Student: The target is the bacterial enoyl-[acyl-carrier-protein] reductase FabI: MLNLENKTYVIMGIANKRSIAFGVAKVLDQLGAKLVFTYRKERSRKELEKLLEQLNQPEAHLYQIDVQSDEEVINGFEQIGKDVGNIDGVYHSIAFANMEDLRGRFSETSREGFLLAQDISSYSLTIVAHEAKKLMPEGGSIVATTYLGGEFAVQNYNVMGVAKASLEANVKYLALDLGPDNIRVNAISASPIRTLSAKGVGGFNTILKEIEERAPLKRNVDQVEVGKTAAYLLSDLSSGVTGENIHVDSGFHAIK

The starting minibinder is: GITEILIQPSMDDDYIEQPLEFLKERGIDVEDDEDDEDADVDALIDRIIAAFLKLGIKVIILNN

Predicted complex (target, then binder):
Amino acid sequence: MLNLENKTYVIMGIANKRSIAFGVAKVLDQLGAKLVFTYRKERSRKELEKLLEQLNQPEAHLYQIDVQSDEEVINGFEQIGKDVGNIDGVYHSIAFANMEDLRGRFSETSREGFLLAQDISSYSLTIVAHEAKKLMPEGGSIVATTYLGGEFAVQNYNVMGVAKASLEANVKYLALDLGPDNIRVNAISASPIRTLSAKGVGGFNTILKEIEERAPLKRNVDQVEVGKTAAYLLSDLSSGVTGENIHVDSGFHAIK
Amino acid sequence: GITEILIQPSMDDDYIEQPLEFLKERGIDVEDDEDDEDADVDALIDRIIAAFLKLGIKVIILNN
Repeated sequence: MLNLENKTYVIMGIANKRSIAFGVAKVLDQLGAKLVFTYRKERSRKELEKLLEQLNQPEAHLYQIDVQSDEEVINGFEQIGKDVGNIDGVYHSIAFANMEDLRGRFSETSREGFLLAQDISSYSLTIVAHEAKKLMPEGGSIVATTYLGGEFAVQNYNVMGVAKASLEANVKYLALDLGPDNIRVNAISASPIRTLSAKGVGGFNTILKEIEERAPLKRNVDQVEVGKTAAYLLSDLSSGVTGENIHVDSGFHAIK
Repeated sequence: GITEILIQPSMDDDYIEQPLEFLKERGIDVEDDEDDEDADVDALIDRIIAAFLKLGIKVIILNN
């Protein structure tokens, strides 16, 4: 039976109730873990404060970290260490590309847009792992969220697909580098989750419908199912698993 | 032309601001209740999706 009552995890990338990272937070919370949250902008902080009402965390541990700022990552993790001590892992669910780069012809992606997507969506894991390691002197586990668009070209995913491919490689190199420190690094490839905004919008969720029709399980996943796999990867249940990419997508990745 | 656009709600907080700016540049103002503590972000997202549909643009939401 999995129990995380003496474990502490940093959760990065909750923007609202639909975030995959919030599904992770809910599962870890139910298993008794202490949670620390990071955010970049005030809107996300306000959303986190509301979402904390659904959790059993006795104290709010919220830290503002813009992953494009090395100083904020360094100082943020240092402050986390001062406030909560050592941690047992990190869930990284941070990605970004300019909206204009998520449409049209990929070959027309600007240099600036390309570098931005790489910086936020992949390099951020590298520096987060470096700073989190300082809080994991006896080891731990790091998990990042990816998407099948990092393995196969997906229409309009464009520069984000390239960034996710980079992130997936980053996971393997971090696993190699940090393995001697007893730190495991893995990815979860999550399919899109169902949203409430589907009402009245025909064809709006074509990817979700394709998964329902073609995926082996014939249904969409939700963020709690991702959270269950994250709990496996963040806990000692997966002590022999590192450098892996586990798909939580109803099996969609396995079929044509 | 643009027929589909991707919005990733966990794209480091800007999942609302860039769509709003895109719409504003095209003459569509969507009310944003950011300062309202009881504001329903799902209702805001629905208003954004509806605004894109007025432009003939389908919105696809990816959660990561």

What is the site like?

Tutor: The target offers basic patches at K17 and R18 and at R40, K41 and R43, nonpolar side chains at F96, M99 and L102, and a stretch from F204 to I207 where a loop meets a helix. All structures and effects here come from computation, not experiment. Each design modifies the baseline, the best so far, and substitutions always refer to the binder.

Student: What do F52V and I61R do?

Tutor: They are predicted to be deleterious. Binder I61 lies against target T195, while binder F52 has no regular partner. The variant cannot be placed reliably, so the cause stays open.

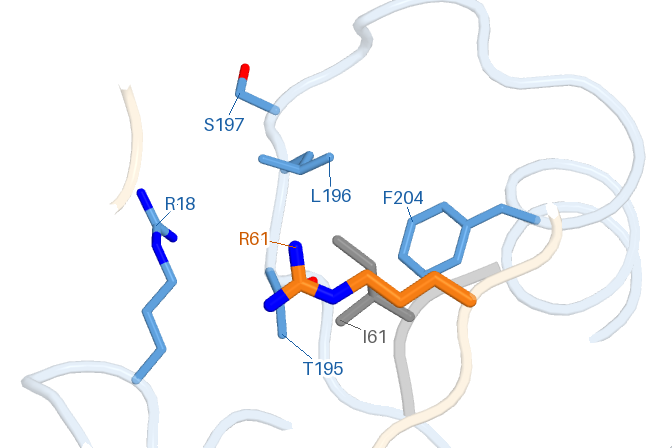
I61R near target R18, T195 and F204, with the old side chain gray, the new one orange and target residues blue. These views use one predicted model apiece and draw its polar contacts as dashes; only those that persist from model to model count as bonds in the text.

Student: And I16D with N64Q?

Tutor: Predicted binding is unchanged. Binder D16 turns packing against target R43 into a salt bridge, and the longer Q64 hydrogen-bonds to the target A190 backbone. Losses elsewhere, including a bridge to target R40, may offset this. Neutral designs are not carried forward.

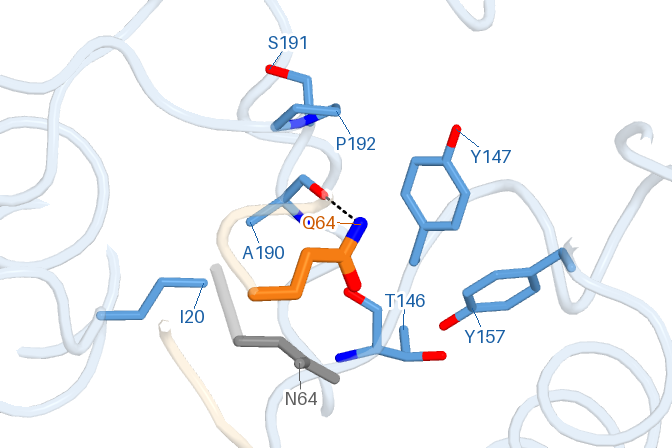
N64Q near target I20, Y147 and A190.

Student: How about I2V and I60L?

Tutor: The pair is predicted to be neutral. Both are conservative: valine still meets target R103, and leucine, like isoleucine, only grazes target F204.

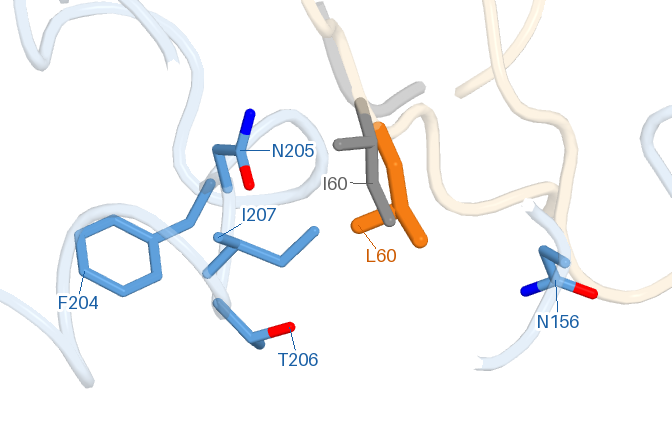
I60L near target N156, F204 and T206.

Student: What if I2V comes with L6A?

Tutor: Predicted affinity is unchanged. Valine again meets target R103, while alanine keeps target L102 but loses Y157. A large side chain at binder position 6 seems dispensable here.

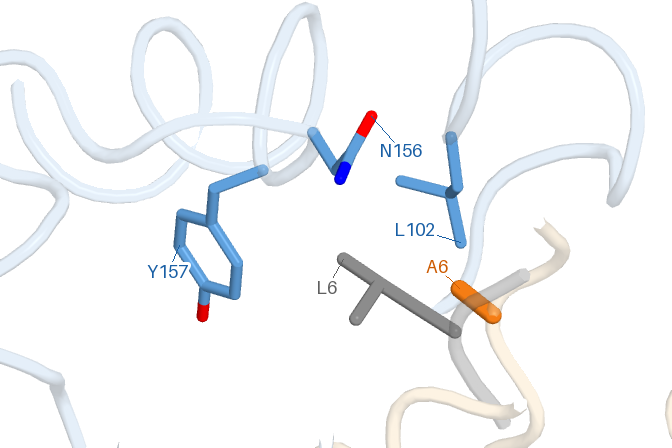
L6A near target L102, N156 and Y157.

Student: D32K and N63I?

Tutor: These are predicted to be neutral. Lysine gives up the salt bridge to target R43, but binder E17 and E31 form their own, perhaps compensating. Isoleucine keeps target I193 and adds P192.

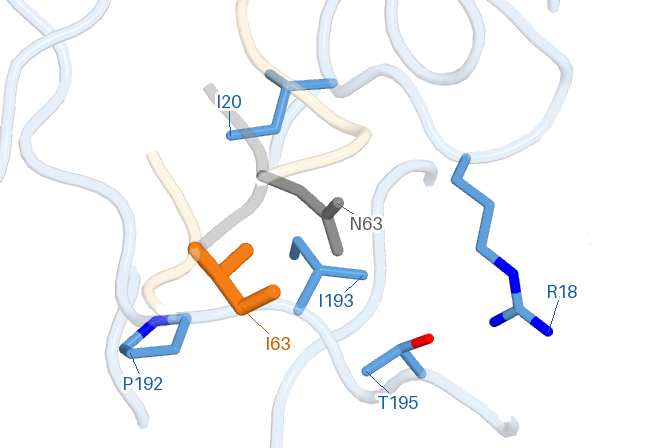
N63I near target P192 and I193.

Student: What about E17L with E34D?

Tutor: Predicted binding stays level. Leucine loses the bridge to target K41, while aspartate pairs with target K46 as well as R43. The effects may cancel, or both may be small.

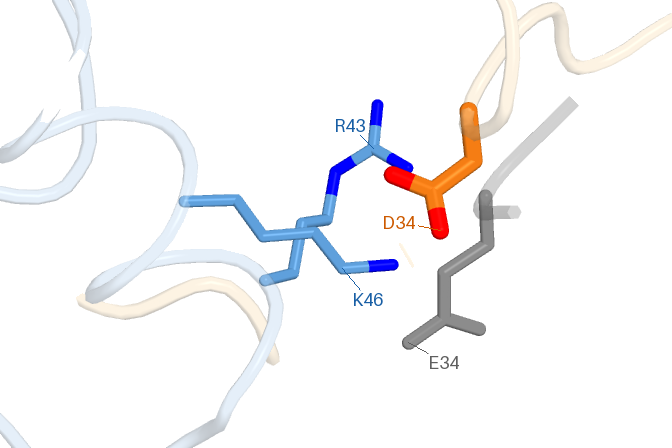
E34D near target R43 and K46.

Student: And I48L with N64Q?

Tutor: Predicted binding is improved, and this becomes the baseline. Where asparagine only skims the target, glutamine rests against target I20 and Y147 and hydrogen-bonds to the backbone of A190 and S191. Binder position 48 stays off the interface. Since N64Q is neutral alongside I16D, neither substitution can take sole credit.

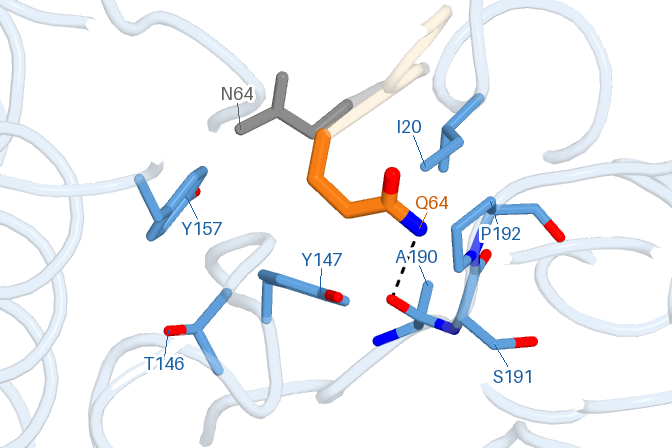
N64Q near target Y147, A190 and S191.

Student: What happens with Q8L and K58E?

Tutor: Predicted affinity increases greatly, and both are kept. Lysine hardly reaches target F204 and T206, whereas glutamate lies along F204 to T206 and hydrogen-bonds to the side chain and backbone of T206. A carboxylate suits such hydroxyl and amide donors. Binder position 8 remains marginal, but the pose shifts and binder E4 gains a bridge to target R103, so the benefit may have several sources.

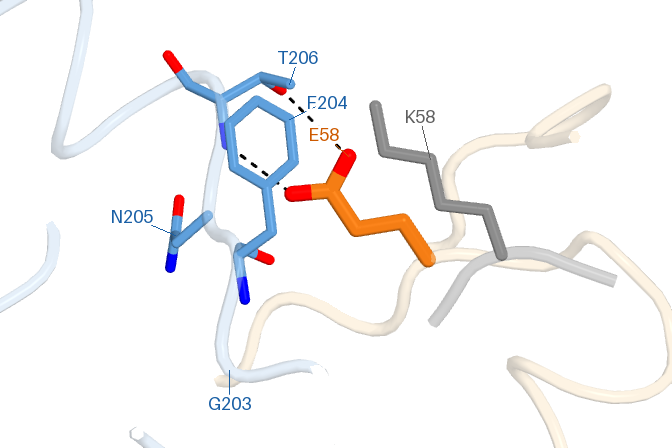
K58E near target F204, N205 and T206.

Student: D13L together with I57D?

Tutor: Predicted binding is sharply reduced. Binder D13 hydrogen-bonds to target S44 and the K41 backbone; leucine's side chain cannot, and lies against target R43 and E47 instead. Binder D14 also loses its bridge to target R40. Binder D57 gains one with target R103, which isoleucine only brushes, but that apparently does not compensate.

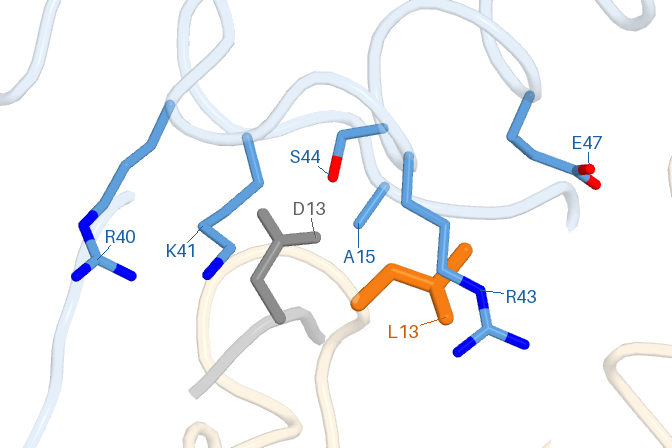
D13L near target K41, R43, S44 and E47.

Student: How do D12Y and I57N fare?

Tutor: They are predicted to be strongly deleterious. The original residues make only glancing contact, with target A15 and R103 respectively, and the variant has no dependable placement, so contacts explain little. Both designs that make binder I57 polar do badly, which might reflect a role in the fold, though neither isolates it.

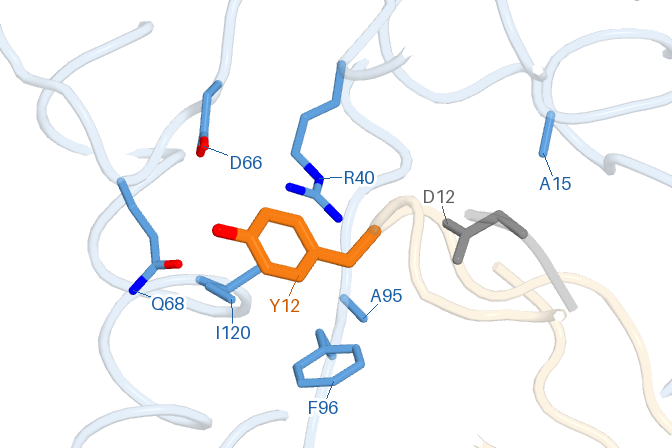
D12Y, laid onto the earlier design's pose, near target A15, R40 and F96.

Student: And D14P with L62Y?

Tutor: Predicted affinity decreases greatly. Proline still touches target F96 but forfeits the salt bridges to R40 and K41, and may disturb the binder's first helix. Tyrosine gains a hydrogen bond to target Y147 while losing leucine's contact with Y157. Either substitution could be responsible.

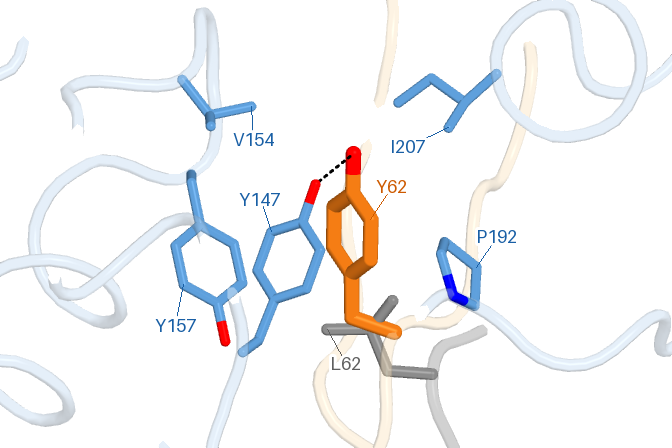
L62Y near target Y147, Y157 and P192.

Student: What of G1S and Q64N?

Tutor: They are predicted to be neutral, so the baseline keeps Q64. Binder position 1 has no lasting partner either way. In the current pose, glutamine hydrogen-bonds to target T146 and K164; asparagine uses its backbone to reach target S93 and K164. Glutamine therefore seems inessential by now.

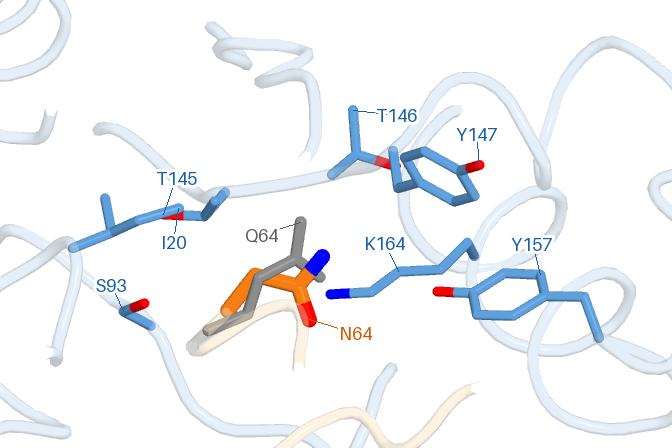
Q64N near target S93, T146 and K164.

Student: D13E and P19I?

Tutor: This design is predicted to be beneficial and becomes the baseline. Glutamate retains aspartate's hydrogen bonds to target K41 and S44 and adds the R43 backbone, plausibly through its longer reach. Isoleucine touches target M99 less than proline does, but removing a proline may steady the binder's helix. The contributions cannot be separated.

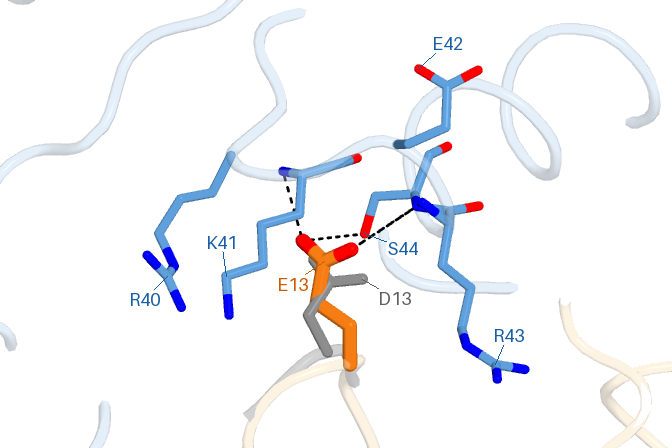
D13E near target K41, R43 and S44.

Student: What about L44K with D46P?

Tutor: Predicted binding is greatly reduced. Binder D46 forms a salt bridge with target R18 and a hydrogen bond with S197. Proline loses both and, lacking an amide hydrogen, probably disrupts the binder's second helix. Lysine gives up only a faint contact with target R43.

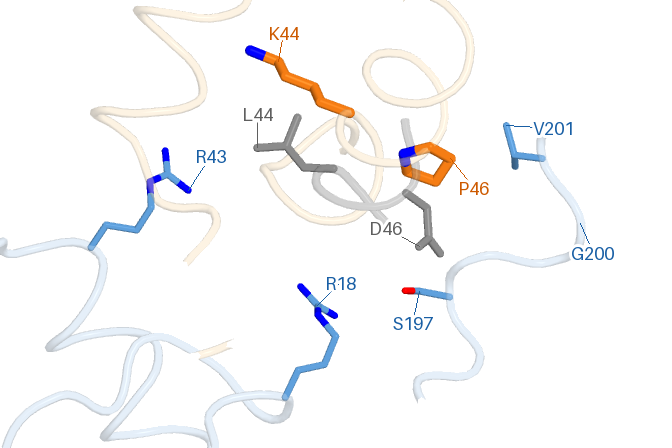
D46P and L44K near target R18, R43 and S197.

Student: And D14V with E17Y?

Tutor: Predicted affinity decreases. Valine keeps contact with target F96 but cannot pair with the charges of R40 and K41. Binder position 17 is peripheral before and after. Taken with D14P, this suggests that the lost carboxylate matters.

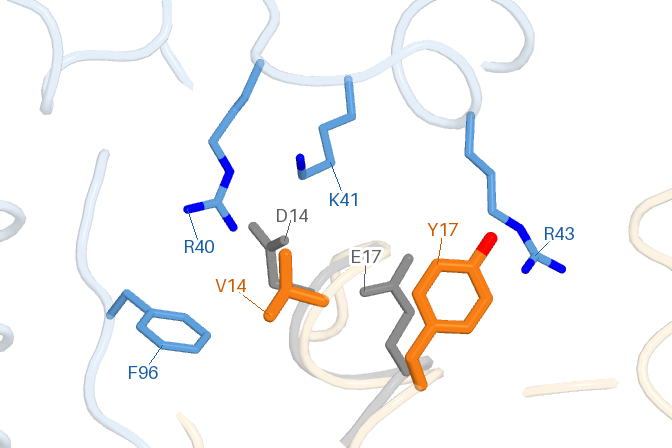
D14V and E17Y near target R40, K41, R43 and F96.

Student: How about E13L and F52H?

Tutor: They are predicted to be deleterious. Leucine sits against target R43 and S44 without glutamate's hydrogen bonds, echoing D13L. Histidine loses a light contact with target M99, and since the F52V design also suffers, the phenylalanine may support the binder's fold.

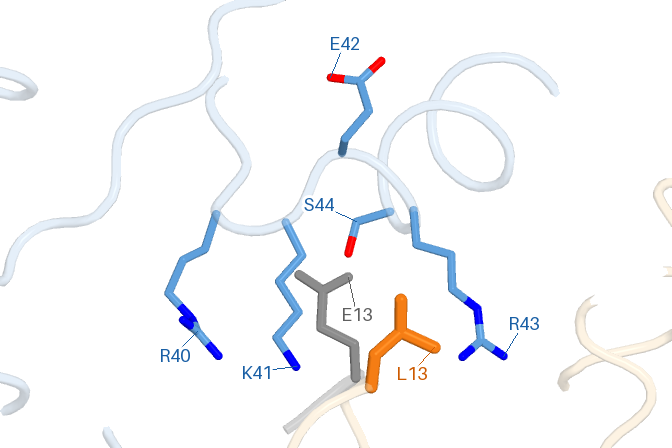
E13L near target K41, R43 and S44.

Student: Which design is best overall?

Tutor: The one carrying Q8L, D13E, P19I, I48L, K58E and N64Q. Its predicted binding is greatly improved over the start, and its interface is modelled with confidence.

Its sequence is: GITEILILPSMDEDYIEQILEFLKERGIDVEDDEDDEDADVDALIDRLIAAFLKLGIEVIILNQ

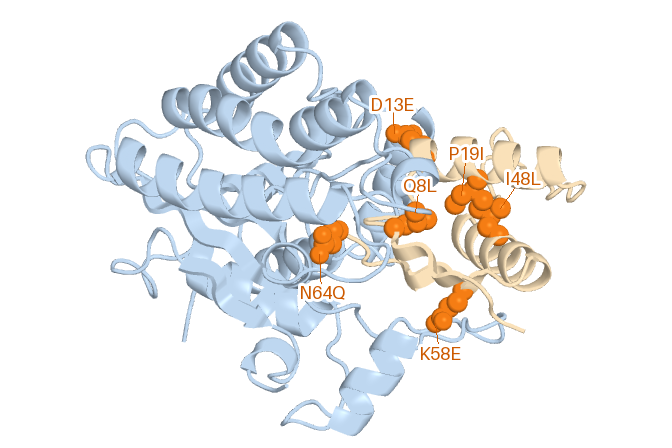
The final complex, with the target pale blue, the binder pale orange and side chains that differ from the start as orange spheres.

Student: So what does this target want from a binder?

Tutor: The predictions favor well-placed acidic side chains. Binder E13 hydrogen-bonds to the backbone of target K41, R43 and S44, and binder E58 to target N205 and T206. Binder D14 pairs with target R40 and K41, and binder D46 with target R18. Simply adding a salt bridge is not enough, as the I16D and I57D designs show.

Around these, the best model has nonpolar packing: binder L6 and F22 against target M99, binder Y15 against target F96, and binder L62 against target Y147, Y157 and P192. Binder positions 2, 6, 60, 63 and 64 appear tolerant of the replacements tried.

The predictions disfavor designs with nonpolar residues at binder positions 13 or 14, proline at 46, polar residues at 57, or a replaced F52. Because substitutions come in pairs, each of these preferences remains an inference.